Designing a nanobody against YrbB

The target is YrbB, a protein from Gammaproteobacteria, and the sequence used here may cover only one domain of it. The binding site is mostly helical, a largely nonpolar surface with a few charged side chains.

Target sequence: MSDLFSIQFDKDAQLFRVSGELTLESASAVMAETETLFDTKSELDIDLAGVSRADSASLALLITWMRQAKQSEKTISFRNLPNQMRAIAGASGLDEFLPIQ

Starting nanobody (VHH, 125 residues): EVQLLESGGGLVQPGGSLRLSCAASGFTFDDYIMSWVRQAPGKGPEWVSGIIGFLGRTYYARSVKGRFTISRDNSKNTLYLQMNSLRAEDTAVYYCARIDYRRLLRGGSGLIDYRGQGTLVTVSS

Structure prediction before any mutation:
């Protein structure tokens, strides 16, 4: 499970780099790792360029992160959504809800 | 039991206005994404507008942006769509839809888990 994805804070760029798979298989582990990962920052800039595989769970993960950020009075934005994730968001009618840079 | 009932449709001239209502029961709006979907004669369904209550965010299709406004009244558990500057191409049956995004984390298919019966809007001279 943890070999399927990685989320690391890049101190030089001041953003969280997400890589690997955001899928039904990985979703529970991703949620568990990110439950506290974002706690130390008030501005969450999430770089998704490294995501290699995504399904519908990826969209639900983004929305879950947005809800958590709102509850903690943090800002969140996403950059470099892969074409696969953009297609899923568009097919679901949710692409306009996402705070994309 | 979850119920969604649309109303407010009718015949209107181009440039006119209508306000659609969706009375909801059996659930609380803030926990869900609520959406308006329309289907014109002989065409597939089209997302029109949506609202994520727990985020305070709204969505509009490009074709209606600036003309339509989605809103809600939590005390009445009612979703609204204010439609201004109506055009002939807005003619369609308009449906109120509920989306539970968490179903995607559990392998669920389809985003709309409940949809009403629809209300017809006809824009004609």
């Amino acid at each position: 499970m943890s070999d399927l994805f990685s989320i690391q804070f890049d101190k030089d760029a001041q953003l969280f780099r997400v890589s690997g798979e955001l899928t039904l298989e990985s979703a529970s582990a991703v949620m568990a790792e990110t439950e506290t990962l974002f706690d130390t920052k008030s501005e969450l800039d999430i770089d998704l360029a490294g995501v290699s595989r995504a399904d519908s769970a990826s969209l639900a993960l983004l929305i879950t992160w947005m809800r958590q950020a709102k509850q903690s009075e943090k800002t969140i934005s996403f950059r470099n959504l892969p074409n696969q994730m953009r297609a899923i968001a568009g097919a679901s009618g949710l692409d306009e809800f996402l705070p994309i840079q | 039991e979850v119920q969604l009932l649309e109303s407010g449709g009718g015949l209107v001239q181009p440039g006119g206005s209508l306000r659609l209502s969706c009375a909801a029961s059996g659930f609380t709006f803030d926990d869900y994404i609520m959406s308006w979907v329309r289907q014109a004669p002989g065409k597939g369904p089209e997302w029109v507008s949506g609202i994520i209550g727990f985020l305070g965010r709204t969505y509009y299709a490009r074709s209606v942006k600036g003309r339509f406004t989605i809103s809600r009244d939590n005390s009445k558990n009612t979703l609204y769509l204010q439609m201004n500057s109506l055009r002939a191409e807005d003619t369609a049956v308009y449906y109120c839809a509920r989306i539970d995004y968490r179903r995607l984390l559990r392998g669920g298919s389809g985003l709309i888990d409940y949809r009403g019966q629809g209300t017809l809007v006809t824009v004609s001279s």

Residues are numbered sequentially along each chain, without an antibody numbering scheme. At the start, the binder's CDR1 forms a salt bridge with target R67, its CDR2 covers target I63, M66 and F97, and its CDR3 lies against target M31, S56, A60 and L61. Nothing here is measured in a lab: structures and outcomes alike are computed. Each trial mutates the reference, meaning the best binder so far, and is compared with it.

In trial 1, the R106Y variant's predicted binding parallels that of the reference. The CDR3 arginine has no stable contact with the target, and the tyrosine only grazes target L24, so the position seems too peripheral for this swap to matter. The starting design remains the reference.

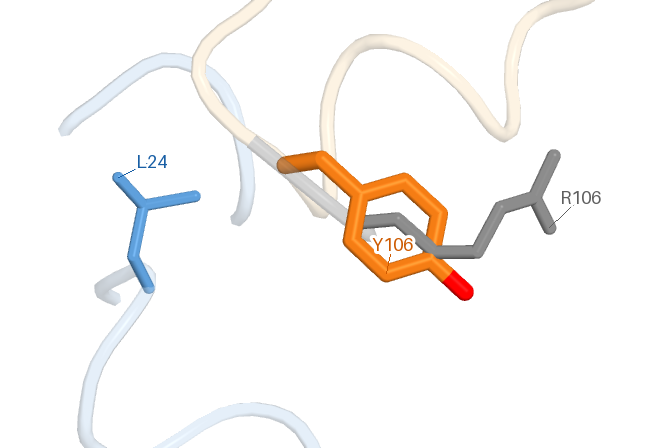
R106Y beside target L24, with the old side chain in gray, the new one in orange and the target in blue. Here and below, any dashes link polar atoms that lie close in one sampled model; the description keeps to bonds found in a majority of the models.

Introducing I99V in trial 2 keeps predicted affinity about level. Neither side chain at this CDR3 position engages the target steadily, and the loop apparently tolerates losing a methyl group. The mutation is not kept.

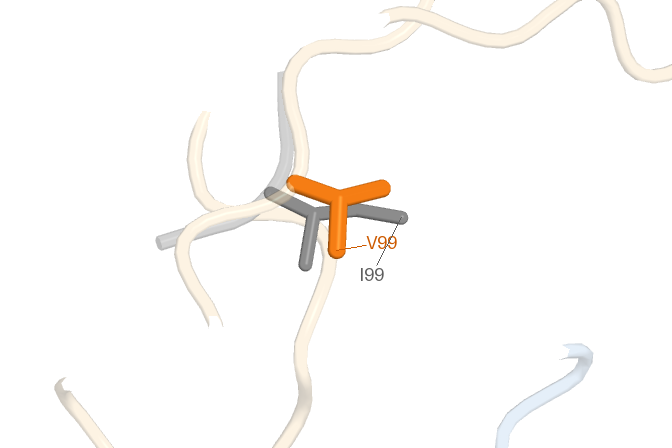
I99V, with no target residue near enough to draw.

For D31A + Y101V, trial 3, predicted affinity is severely compromised. In the reference, binder D31 forms the salt bridge with target R67, and binder Y101 rests on target A60 and I63. The variant cannot be placed reliably on the target. Losing the charge pair, the large ring or both could be responsible, and both mutations are dropped.

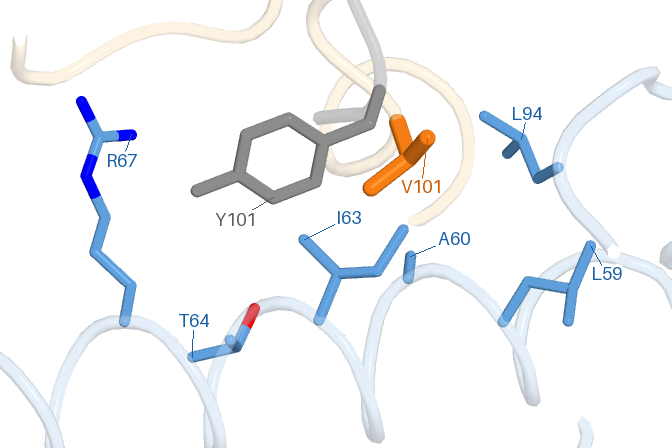
Y101V among target L59, A60, I63, T64, R67 and L94.

In the R102Y + G108S + L111P variant of trial 4, modelled recognition of the target is poorer than in the reference. Beforehand, binder R102 sits near the like charge of target R67, binder G108 makes no lasting contact, and binder L111 leans on target S92. The variant has no dependable pose. Any relief from repulsion may be outweighed by constraining CDR3, which loses a glycine and gains a proline. None of the three is kept.

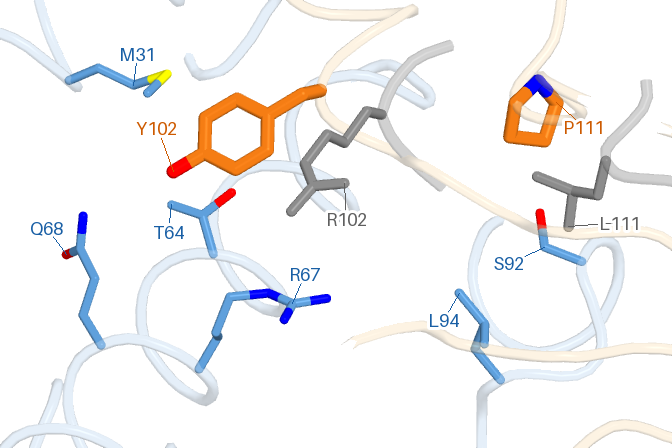
R102Y and L111P with target M31, T64, R67, Q68, S92 and L94.

Relative to the reference, G50T + L105I in trial 5 is predicted to bind worse. Binder G50 just reaches target F97, while binder L105 nestles against target M31, A60 and L61. The variant's placement is uncertain. Both new residues branch close to the backbone and might fit these spots poorly, but their effects cannot be separated. The reference stands.

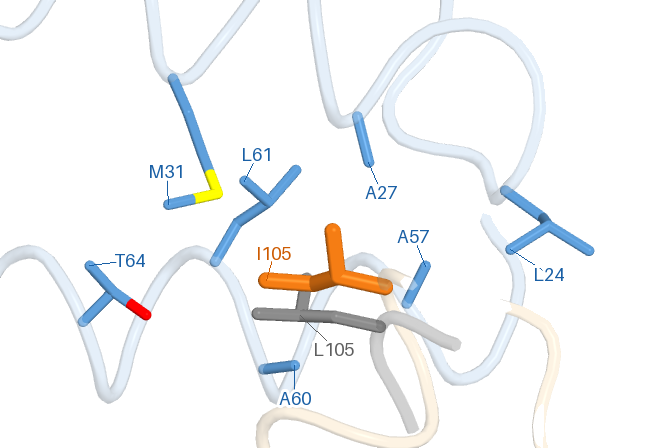
L105I with target L24, A27, M31, A57, A60, L61 and T64.

In trial 6, the L55D + G56D variant's predicted binding far outperforms that of the reference. In CDR2, L55 lies against target M66, whereas D55 only skims target M66 and K70. Binder position 56 has no steady contact before or after. Elsewhere, binder F54 picks up target M66, framework W47 reaches target F97, and binder D30 gains a backbone hydrogen bond to target R67, which is no longer close to binder R102. The binder may be settling into a better fit, though neither mutation can be credited alone. The variant becomes the reference.

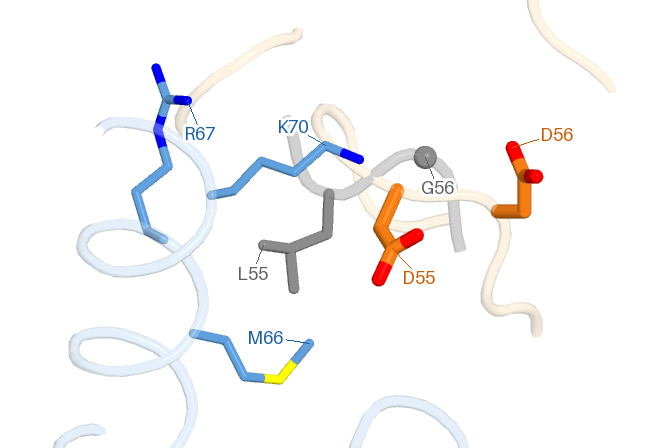
L55D and G56D with target M66, R67 and K70.

Introducing Y101F + L104F in trial 7 sharply lowers predicted affinity. Binder residue 101 stays on target I63, and the ring at 104 adds target A60 and L94 to the leucine's contact with target S56. Binder R57 and L111 also gain contacts, but binder W47, R57 and L105 lose their packing on target F97, L98 and L61, respectively. The added bulk may shift the interface, although the missing hydroxyl could also matter. The pair is discarded.

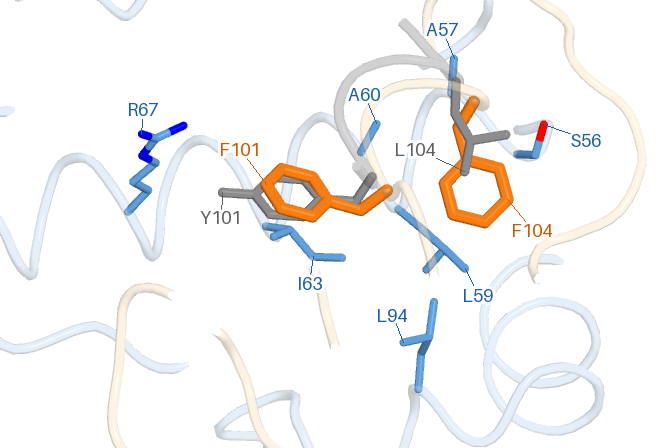
Y101F and L104F with target S56, A57, L59, A60, I63, R67 and L94.

For D30Q + Y59W, trial 8, computed affinity is greatly reduced. Local contacts survive: binder residue 30 keeps its backbone hydrogen bond to target R67, and the tryptophan covers target E96 and F97 as the tyrosine does. However, binder W47, R57 and L105 come away from target F97, L98 and A57, respectively. The larger ring may wedge the surfaces apart, though it is not tested alone. Neither mutation is kept.

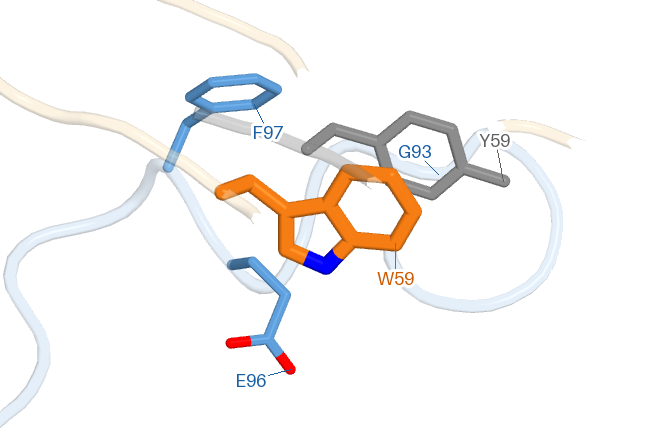
Y59W with target G93, E96 and F97.

In the I52L variant of trial 9, predicted recognition improves over the reference. Both isomers press against target F97 from CDR2, so the contacts alone do not explain the gain. Leucine branches farther from the backbone and may meet the aromatic ring more comfortably. I52L joins L55D + G56D in the reference.

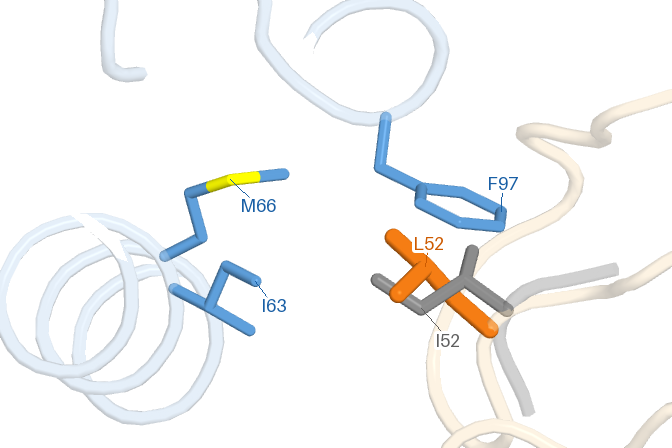
I52L with target I63, M66 and F97.

Relative to this reference, Y101F in trial 10 is expected to bind worse and is not kept. Either ring sits on target I63. Since only the hydroxyl is removed, it presumably contributes something, perhaps by orienting the ring or supporting CDR3, although no hydrogen bond from it to the target is seen.

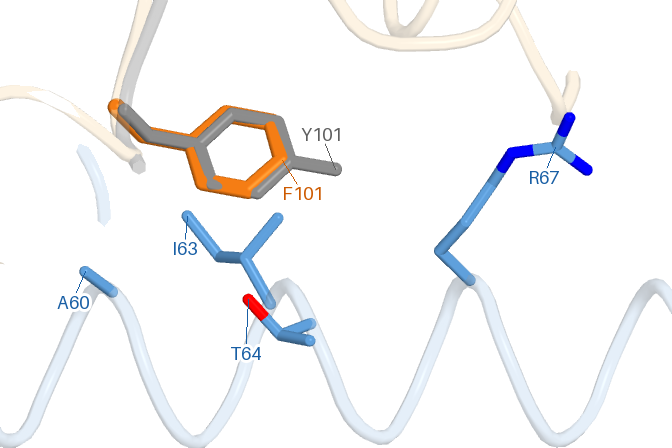
Y101F with target A60, I63, T64 and R67.

In trial 11, the D31E + R57H variant's predicted binding falls far short of the reference. Binder E31 still touches target R67 but lacks the aspartate's salt bridge. Binder H57 retains target F97 without the arginine's reach to target P99, and binder L111 gains target L94. Side-chain length plausibly matters at one or both mutated positions. The reference is unchanged.

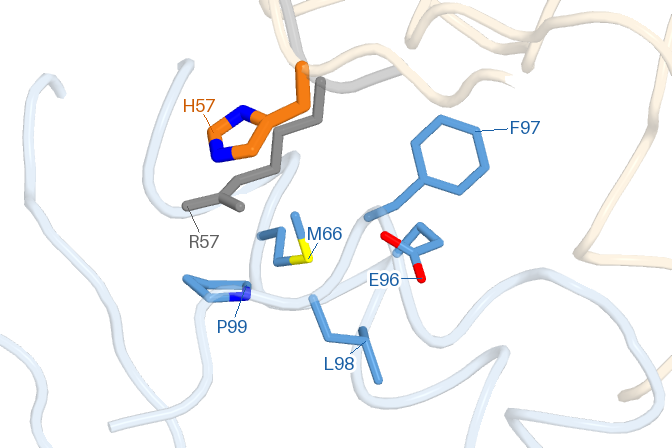
R57H with target M66, E96, F97, L98 and P99.

Introducing G50M + G107M in trial 12 greatly lowers modelled affinity. The two binder glycines lightly touch target F97 and L24, respectively, and the variant yields no trustworthy pose. Methionine may need more room than is available, or restrict a backbone that relies on glycine's flexibility. Both glycines stay.

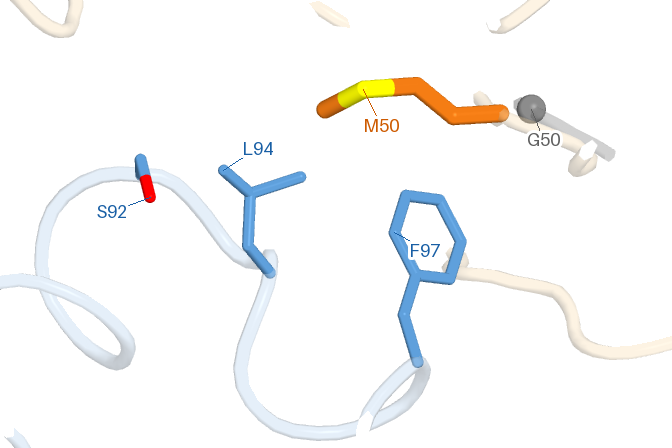
G50M with target S92, L94 and F97.

For F54R + R57S, trial 13, predicted affinity is badly compromised. Binder F54 spans target I63, M66, R67 and K70, and binder R57 lies along target F97 and P99. The variant's contacts cannot be assigned with confidence. An arginine at 54 would bring positive charge toward two basic target residues, while a serine at 57 would offer little packing surface. Either could account for the loss, and neither is kept.

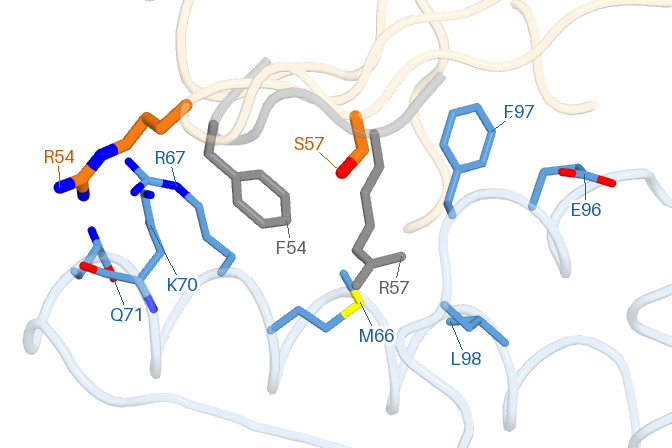
F54R and R57S, with the variant laid onto the earlier design's pose, near target M66, R67, K70, Q71, E96, F97 and L98.

In the R106Y + G108V + S109E variant of trial 14, predicted recognition roughly equals that of the reference. Binder residue 106 brushes target L24 in either form, and binder residues 108 and 109 never engage the target steadily. This stretch of CDR3 appears tolerant of changes in size and charge, but the mutations are not carried forward.

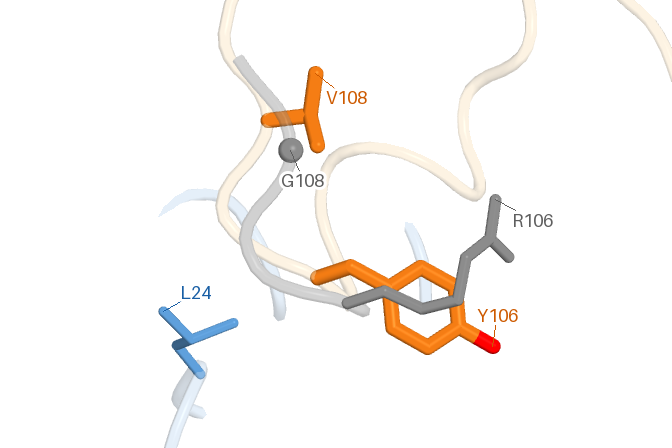
R106Y and G108V with target L24.

Relative to the reference, I99F + S109E + G110D in trial 15 is predicted to bind better. None of these CDR3 positions has a persistent target contact before or after, so the contacts offer no explanation. An indirect effect on loop shape or overall charge is possible. S109E also appears in the neutral trial 14, which hints at the other two without isolating either. All three enter the reference.

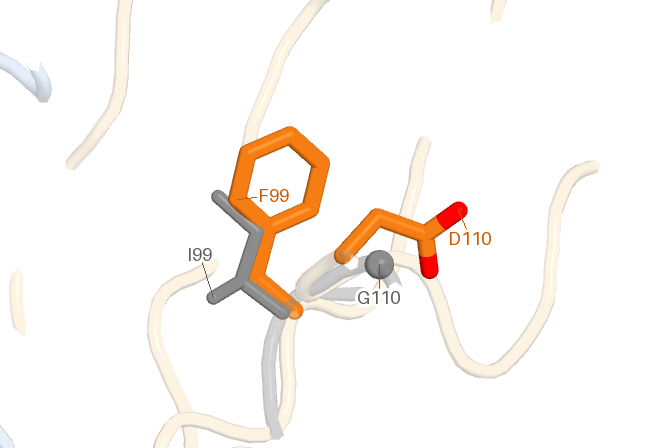
I99F and G110D, with no target residue near enough to draw.

In trial 16, the L104V + L105S variant's computed binding underperforms the reference by a wide margin. Binder V104 stays on target S56 and adds a backbone hydrogen bond to it, but gives up target A60. Binder S105 retains none of the leucine's packing against target M31, A57, A60 and L61. A new salt bridge joins binder D55 to target K70, while binder D30 loses one with target R67, and binder F54 and Y59 leave target K70 and G93, respectively. Uncovering the nonpolar patch is a likely cost. Both leucines stay.

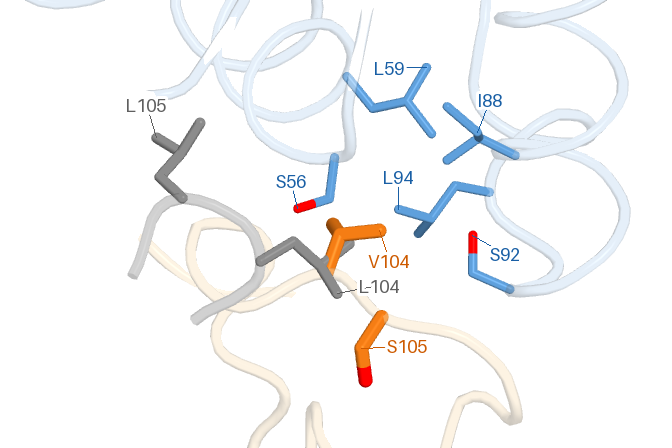
L104V and L105S, with the old binder laid onto the new pose, near target S56, L59, I88, S92 and L94.

Introducing D30G in trial 17 leaves predicted affinity about the same. The binder aspartate has both a salt bridge and a backbone hydrogen bond with target R67, and glycine preserves only the latter. The charge seems dispensable, perhaps because binder D31 also pairs with that arginine. The reference keeps D30.

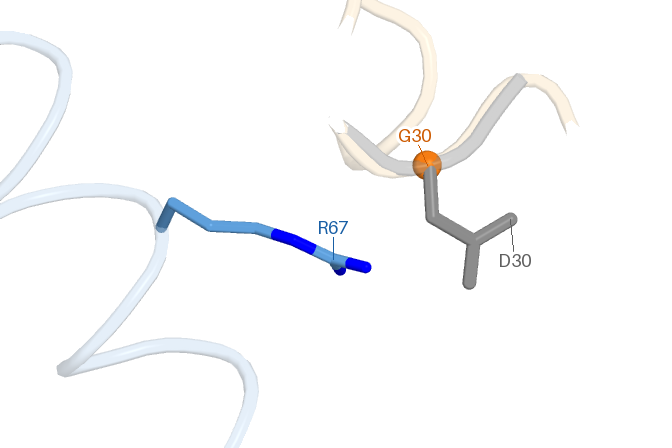
D30G with target R67.

For G50L, trial 18, expected affinity is heavily compromised. The glycine makes only glancing contact with target F97, and the leucine variant cannot be positioned with confidence. This single mutation suggests that there is little room for a side chain here, consistent with the losses in the combinations containing G50T and G50M. The glycine stays.

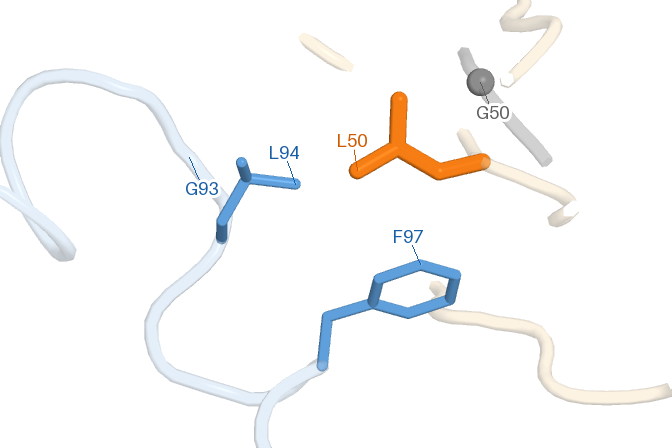
G50L with target G93, L94 and F97.

Relative to the reference, D55N in trial 19 is predicted to bind about the same. Both residues graze target M66, and binder R57 gains a hydrogen bond to the backbone of target L98. A negative charge at binder position 55 therefore seems unnecessary. The mutation is not adopted.

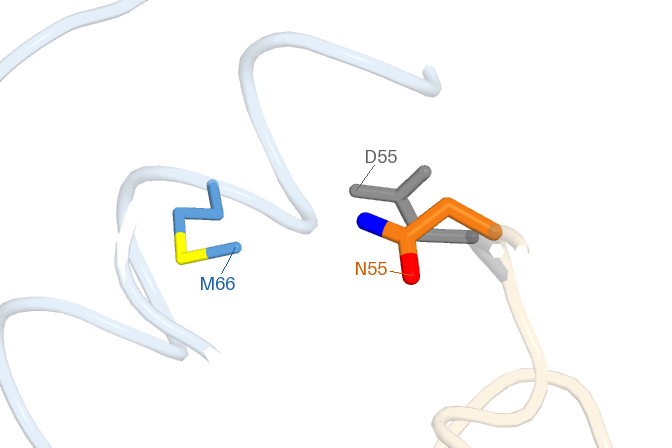
D55N with target M66.

The best design overall comes from trial 15 and carries I52L + L55D + G56D + I99F + S109E + G110D. It is predicted to bind far better than the starting nanobody, with a confidently modelled interface.

Final sequence: EVQLLESGGGLVQPGGSLRLSCAASGFTFDDYIMSWVRQAPGKGPEWVSGILGFDDRTYYARSVKGRFTISRDNSKNTLYLQMNSLRAEDTAVYYCARFDYRRLLRGGEDLIDYRGQGTLVTVSS

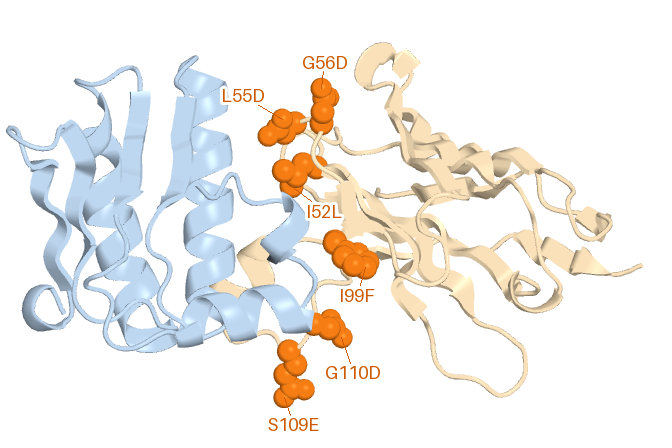
The whole final complex, with the target in pale blue, the binder in pale orange and side chains that differ from the start as orange spheres.

Against this target, the predictions favor closely fitted nonpolar packing beside a charge pair. Target F97 is surrounded by binder I33, W47, L52, R57 and Y59, with leucine preferred to isoleucine at 52 and glycine to anything tried at 50. Target I63 takes the aromatic rings of binder F54 and Y101, the latter better with its hydroxyl. The patch around target A60 suits the binder leucines at 104 and 105, and target R67 pairs with a short acidic side chain at binder 31. Small polar residues at binder 55 and 56 are favored as a pair, as is the binder set F99, E109 and D110, while binder positions 30, 106 and 108 show some latitude.

The predictions argue most directly against bulk at binder position 50 and phenylalanine at 101. On the less specific evidence of combined mutations, they also disfavor enlarging binder 59 or 104, shortening 57, 101 or 104, replacing the aspartate at 31 or the leucine at 105, putting proline at 111, and placing a positive charge at 54, next to target R67 and K70.